Nanobody replacements against a DUF3006 domain protein

The starting design is a 118-residue nanobody (VHH) modelled against the strands and adjoining loops of a DUF3006 domain-containing protein from Alkalibacterium.

Target sequence: MYAVLEEIENNLATLVLDTKDTPIIVPVTELPQPYQKGDVFVVEKRDQQWVVVSIDRDEKQKRLNENKSKRERLLKRSRRNESDS

Starting nanobody: QVQLVESGGGLVQPGGSLRLSCAASGFTFSRSHMNWYRQVPGQGLEWVTSILSSGRTFYADSVKGRFTVSRDNPKSTVSLQMNSLKPEDTGVYYCMAILPGDTVERHWGQGTQVTVSS

Here is the predicted structure of the unmutated complex.
Amino acid sequence: MYAVLEEIENNLATLVLDTKDTPIIVPVTELPQPYQKGDVFVVEKRDQQWVVVSIDRDEKQKRLNENKSKRERLLKRSRRNESDS
Amino acid sequence: QVQLVESGGGLVQPGGSLRLSCAASGFTFSRSHMNWYRQVPGQGLEWVTSILSSGRTFYADSVKGRFTVSRDNPKSTVSLQMNSLKPEDTGVYYCMAILPGDTVERHWGQGTQVTVSS
């Protein structure tokens, strides 16, 4: 399950689950380093507690590429319509 | 010495409203994350809402659009405005604080009863 690091305050990190708007609070010492806001983590629920398993830099890059591709397609469609008219 | 005291619970008809309050003392309130949980009869303890020290809020799907959490740092209080109440909202509501530090330190209040019934 993926969660995104959205806030770091007072030595605590707030991760937000992809599937729900649910905050997961962990100490920053539990995060694989280096880390920054916007990083994507693999998390698991074990015995009613959330555990950070790993950071997934490839998933973060995949999401960034998908968003860039969607924006580029929208821009190309707009320009093509304009010049074909 | 950490204390959290909930108030504002009571009996209300379906569709009604209540405002819960949680008075905090014994810690640096403005640097804490504040949470509301509820114990619903026949169910376990359920997360309801959170408000971070930054002021950012989160809501369980079951209460989103009906409940509003807020904090007043000068008064060291967190409040829960509950609108459009349903019988399934019946339960004991607990305030919980996550204190700043190198570990996740949690402190719970005693709870306040909310009953939604005709």

Numbering runs sequentially along each chain and follows no antibody scheme. All structures and binding effects here are computed predictions, and none is an experimental finding.

In the binder's CDR1, R31 hydrogen-bonds to target N10 and H33 rests against target I25. In CDR2, L52 lies on target T14, while S53, S54 and R56 make polar contacts with the target's acidic E9, E7 and E6, respectively. Binder F58 covers target V16, D21 and P23, and framework W47 meets target T22 and P23. In CDR3, I98 touches target I25, P100 and D102 reach target N10 and N11, and V104 lies along target I25, V26 and P27. Each step makes one replacement in the template, meaning the best design so far.

Step 1. Against the target, the T103S variant is predicted to perform on par with the template. Binder T103, in CDR3, only grazes target L12 and P27, and serine keeps a faint contact with P27. The threonine methyl group therefore seems to contribute little. The hydrogen bond from binder D102 to target N11 also disappears, at no evident net cost. The template keeps T103.

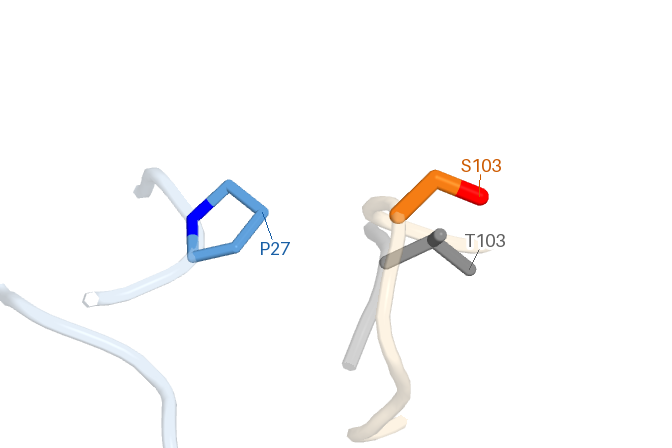
T103S beside target P27, with the old side chain in gray, the new one in orange and the target in blue. Only one of the repeated predictions is pictured each time, with dashes for its possible hydrogen bonds; some don't hold up in repeat predictions, and the text doesn't count them.

Step 2. L52V in the binder, compared with the template, produces far looser predicted binding. Leucine sits against target T14, whereas the valine variant has no reliable modelled placement, so its contacts cannot be read. Valine is also hydrophobic, but it is shorter and branches next to the backbone, and it may fail to reach the target strand. L52 stays.

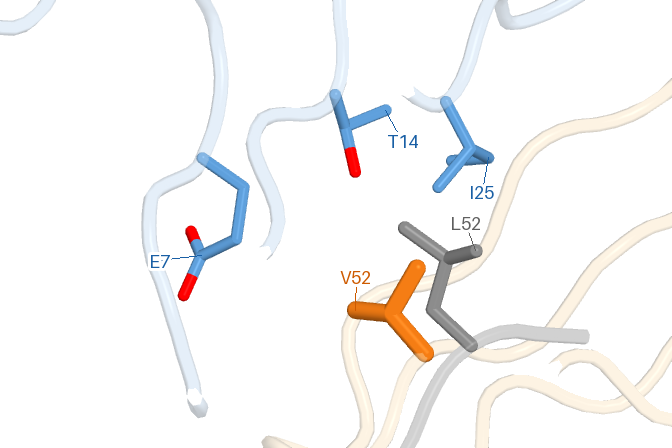
L52V with target E7, T14 and I25.

Step 3. Introduce F58G and the result is a large decline in predicted binding. The binder's phenyl ring spans target V16, D21 and P23, and without it the complex takes no well-defined arrangement. Glycine removes that whole packing surface and makes the backbone more flexible, and either change could contribute. The replacement is dropped.

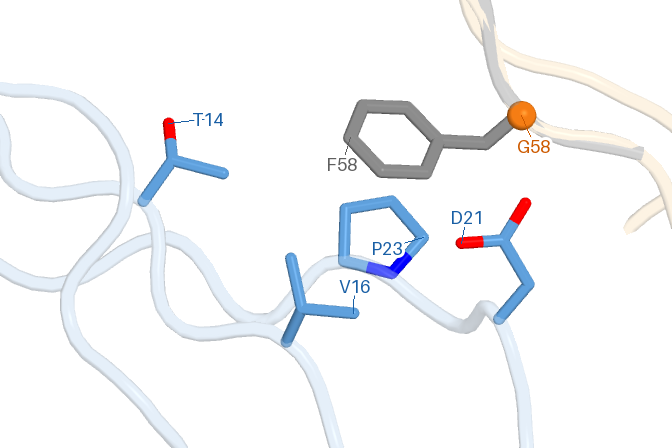
F58G laid onto the earlier design's pose, with target T14, V16, D21 and P23.

Step 4. Against the target, the V104W variant is predicted to perform far worse than the template. Binder V104 fits against target I25, V26 and P27, but with tryptophan the docking becomes uncertain. This nonpolar stretch should suit a hydrophobic partner, so the likely problem is the size and rigid shape of the indole ring. The template is unchanged.

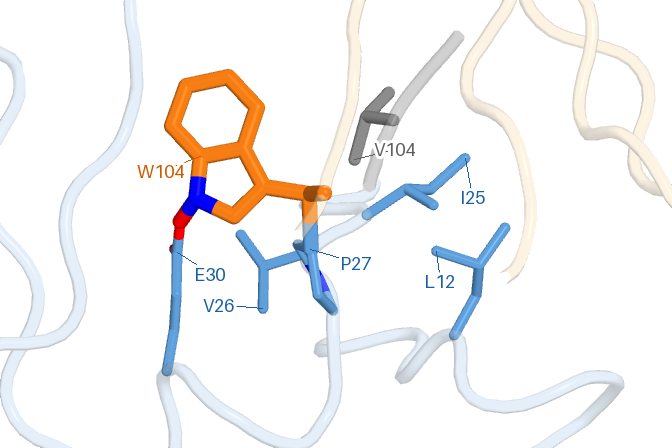
V104W with target L12, I25, V26, P27 and E30.

Step 5. Compared with the template, L52S produces much looser computed binding. Where leucine rests on target T14, the serine variant gives no dependable picture of the interface. Serine is small and polar, and taken with the valine result this suggests that the site needs leucine's nonpolar reach. L52 is retained.

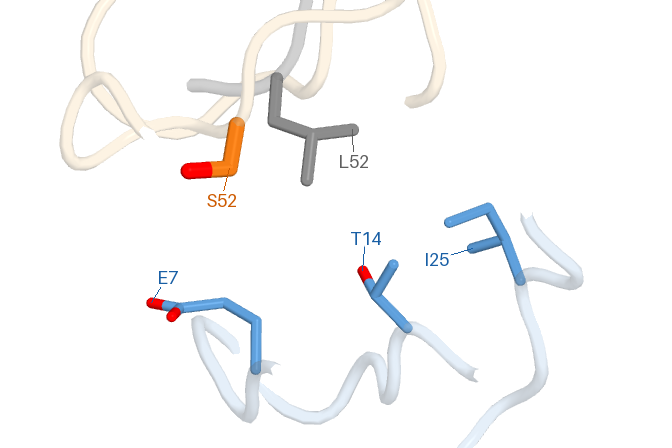
L52S with target E7, T14 and I25.

Step 6. Introduce V104L and predicted binding improves. Leucine keeps valine's contacts with target I25 and P27 and gives up the one with V26, while binder D102 gains a backbone hydrogen bond to target T29. A slightly longer aliphatic side chain may let CDR3 settle more comfortably without the bulk of tryptophan. V104L is carried forward in the new template.

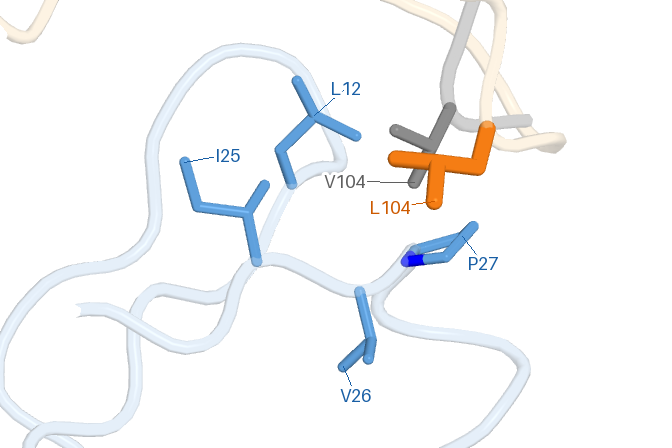
V104L with target L12, I25, V26 and P27.

Step 7. Against the target, the T57F variant is expected to perform far worse than the template. Binder T57, in CDR2, has no persistent contact with the target, yet the phenylalanine variant cannot be placed with confidence. The contacts do not explain this result. One possibility is that the ring disturbs the positioning of its binder neighbours R56 and F58. T57 stays.

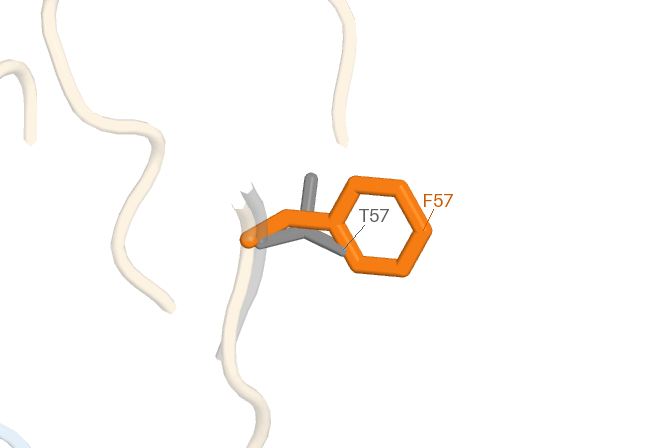
T57F laid onto the earlier design's pose, with no target residue near enough to be drawn.

Step 8. R56F in the binder produces far looser predicted binding than the template. In the current template, R56 forms salt bridges with target E6 and E7. With phenylalanine, no convincing binding geometry emerges. An uncharged ring cannot pair with these carboxylates, so lost charge complementarity is a plausible cause. The replacement is set aside.

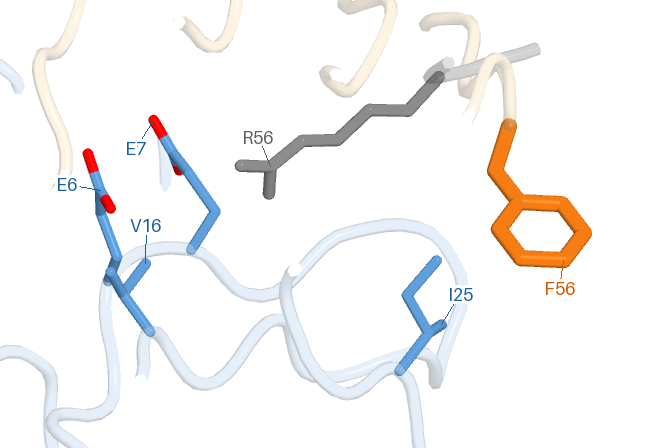
R56F with target E6, E7, V16 and I25.

Step 9. Introduce S54R and the result is an improvement in predicted binding. Binder S54 has a hydrogen bond to target E7 and a backbone hydrogen bond to target E9. Arginine gives up the first, keeps the second and lies against E9. Binder H33 also gains packing against target E9, and binder L52 against target E7 and E9. The benefit may come from this closer fit. A positive charge should suit the acidic surroundings too, although R54 shows no salt bridge. S54R joins V104L in the template.

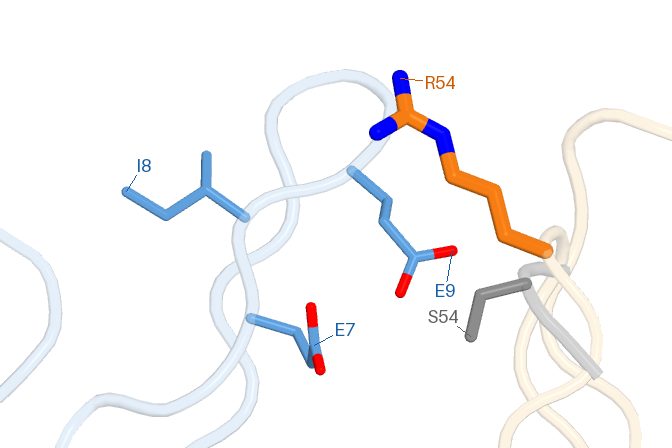
S54R with target E7, I8 and E9.

Step 10. Against the target, the F58N variant is predicted to perform much worse than the template. Binder F58 now covers target T14 as well as V16, D21 and P23, while the asparagine variant finds no settled position. Asparagine lacks glycine's unusual flexibility and still fares badly, which points to loss of the broad nonpolar ring as the shared cause. F58 stays.

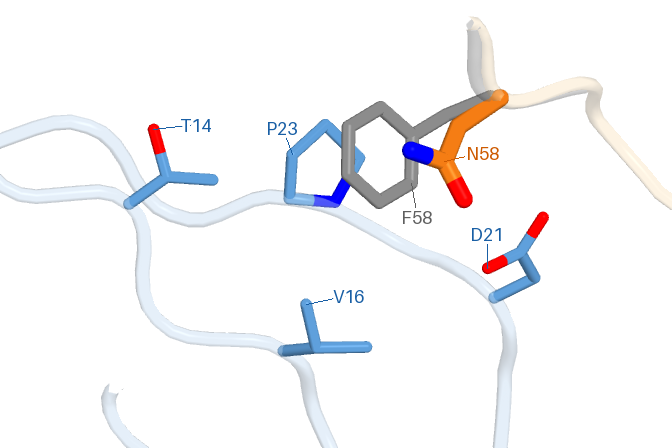
F58N laid onto the earlier design's pose, with target T14, V16, D21 and P23.

Step 11. R56H, compared with the template, produces far looser modelled binding. Histidine still touches target E7 and hydrogen-bonds to it, but arginine's salt bridges to E6 and E7 are gone. The template's salt bridge from framework K64 to target D21 is also lost, as is the backbone bond from binder D102 to target T29. New packing of binder W47 against target D21 does not compensate. Histidine is shorter and mostly neutral, which probably leaves it unable to serve both glutamates. R56 is kept.

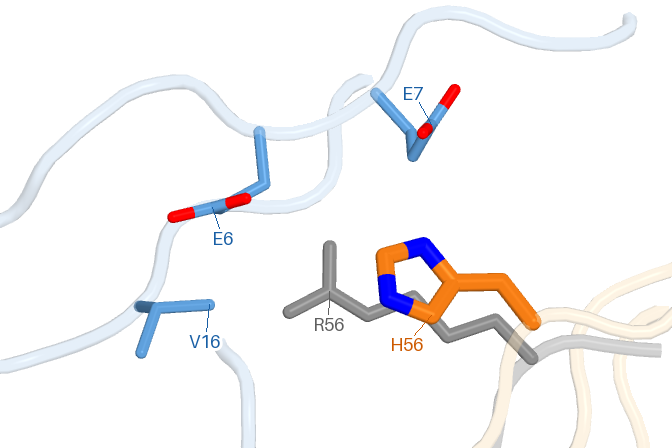
R56H with target E6, E7 and V16.

Step 12. Introduce S53T and predicted binding declines. Binder S53 hydrogen-bonds to target E9 and N10 and also has a backbone bond to E9. Threonine retains only the side-chain bond to E9. Nearby, binder L52 loses its packing against target E7 and E9, and binder R54 loses its backbone bond to E9. The hydroxyl is still present, so the added methyl group probably nudges this part of CDR2 out of place. S53 stays.

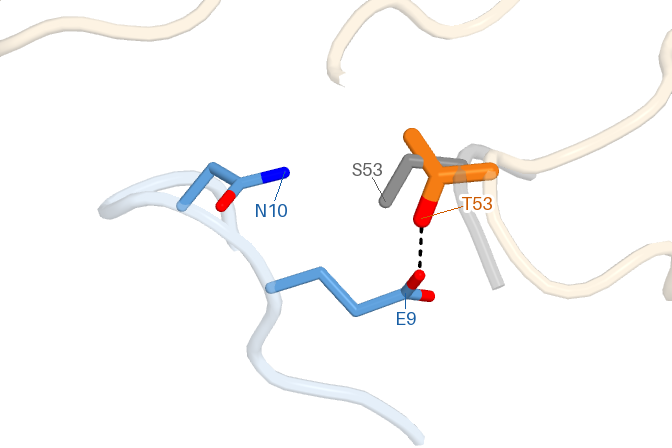
S53T with target E9 and N10.

Step 13. Against the target, the L52R variant is computed to perform far worse than the template. Leucine nestles among target E7, E9 and T14, and arginine leaves the binding mode unresolved. Nearby glutamates are evidently not enough to make a positive charge useful. Leucine probably fits against the nonpolar parts of these side chains, in a space ill suited to a long, charged residue. L52 remains.

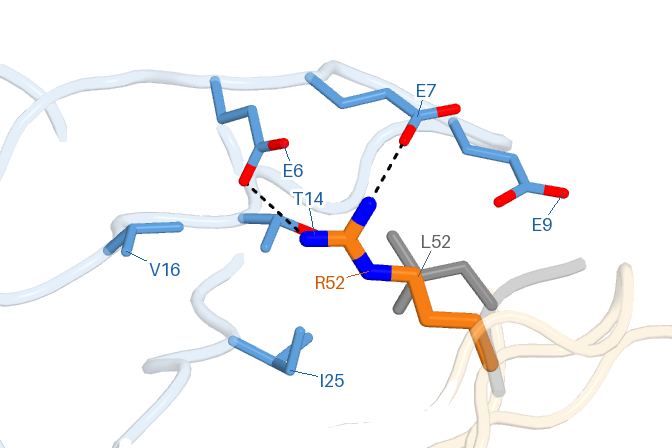
L52R with target E6, E7, E9, T14, V16 and I25.

Step 14. Compared with the template, R56Y produces much looser predicted binding. Arginine pairs with target E6 and E7 and lies along E7, whereas the tyrosine variant yields no trustworthy complex. Tyrosine can donate a hydrogen bond, but as with histidine, that appears to be a poor substitute for a positive charge. The template is unchanged.

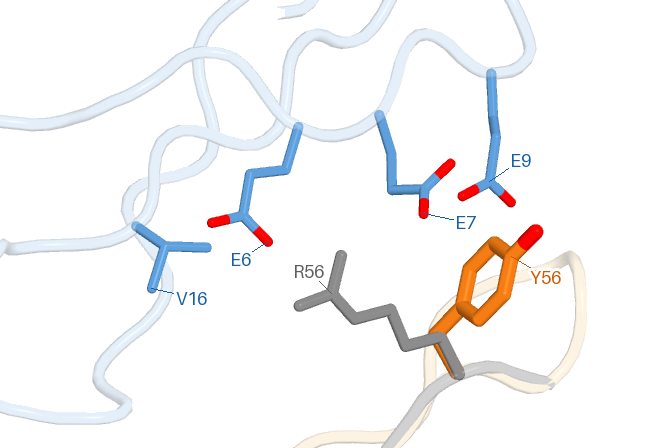
R56Y laid onto the earlier design's pose, with target E6, E7, E9 and V16.

Step 15. Introduce R54Y and what follows is a steep decline in predicted binding. Binder R54 rests against target E9 and has a backbone hydrogen bond to it, but the tyrosine variant has no clear placement. Both small serine and long, flexible arginine are accommodated here, so the rigid aromatic ring may be what fits badly. R54 is retained.

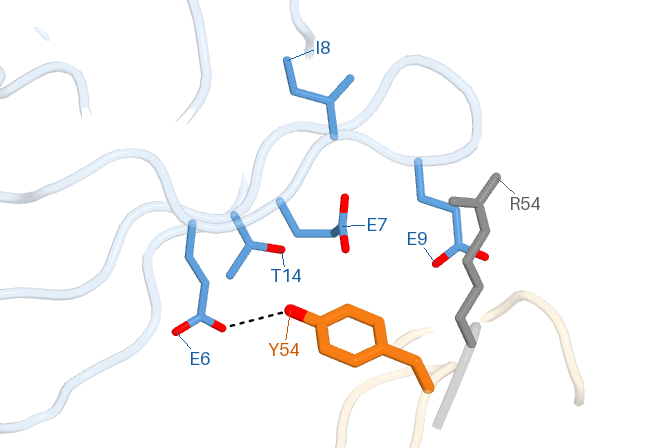
R54Y with target E6, E7, I8, E9 and T14.

Step 16. Against the target, the R56M variant is predicted to perform far worse than the template. Methionine preserves the packing against target E7 but loses the salt bridges to E6 and E7. Binder W47 gains contact with target D21, and binder D102 loses its backbone bond to target T29. Methionine resembles arginine's flexible stem without its charged tip, which supports the inference that the tip is what matters most. R56 stays.

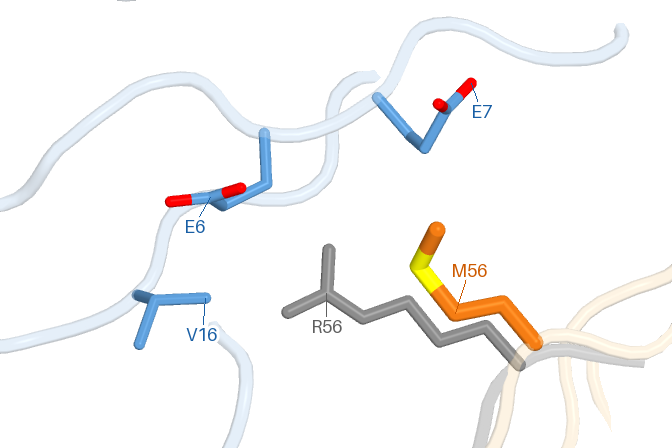
R56M with target E6, E7 and V16.

The best design overall carries S54R and V104L. Its predicted binding is far better than that of the starting design, and its interface is modelled with confidence.

Final nanobody: QVQLVESGGGLVQPGGSLRLSCAASGFTFSRSHMNWYRQVPGQGLEWVTSILSRGRTFYADSVKGRFTVSRDNPKSTVSLQMNSLKPEDTGVYYCMAILPGDTLERHWGQGTQVTVSS

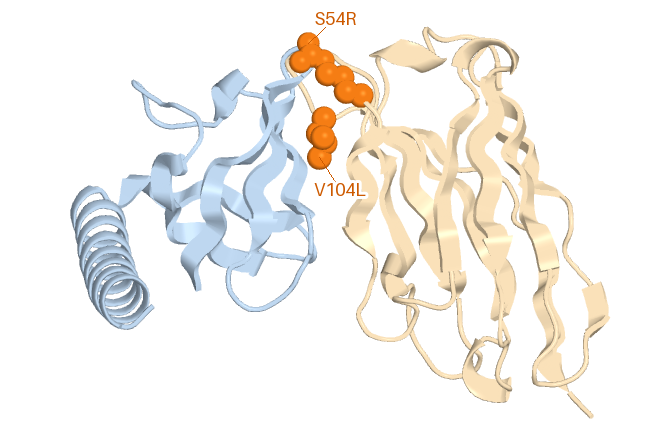
The whole final complex, with the target in pale blue, the binder in pale orange and the S54R and V104L side chains as orange spheres.

The predictions favor a binder whose CDR2 closely matches the acidic strand bearing target E6, E7 and E9. Binder position 56 calls for arginine, bridging to E6 and E7, and phenylalanine, histidine, tyrosine and methionine all fall far short. At position 54, arginine is preferred to serine, and tyrosine is best avoided. Position 53 favors a small hydrogen-bonding serine, with even threonine costly. Position 52 favors leucine over the shorter, polar and charged alternatives tried, despite its acidic neighbours.

On the target's less polar surface, the predictions favor phenylalanine at binder position 58, over target T14, V16, D21 and P23, and disfavor glycine or asparagine there. Position 104 suits a medium aliphatic side chain against target P27, with leucine ahead of valine and tryptophan far behind. Position 103 accepts serine or threonine, while phenylalanine at 57 is disfavored even though the threonine it replaces makes no steady contact. Binder R31, H33, W47, K64, I98, P100 and D102 complete the modelled interface, but their side-chain preferences remain untested.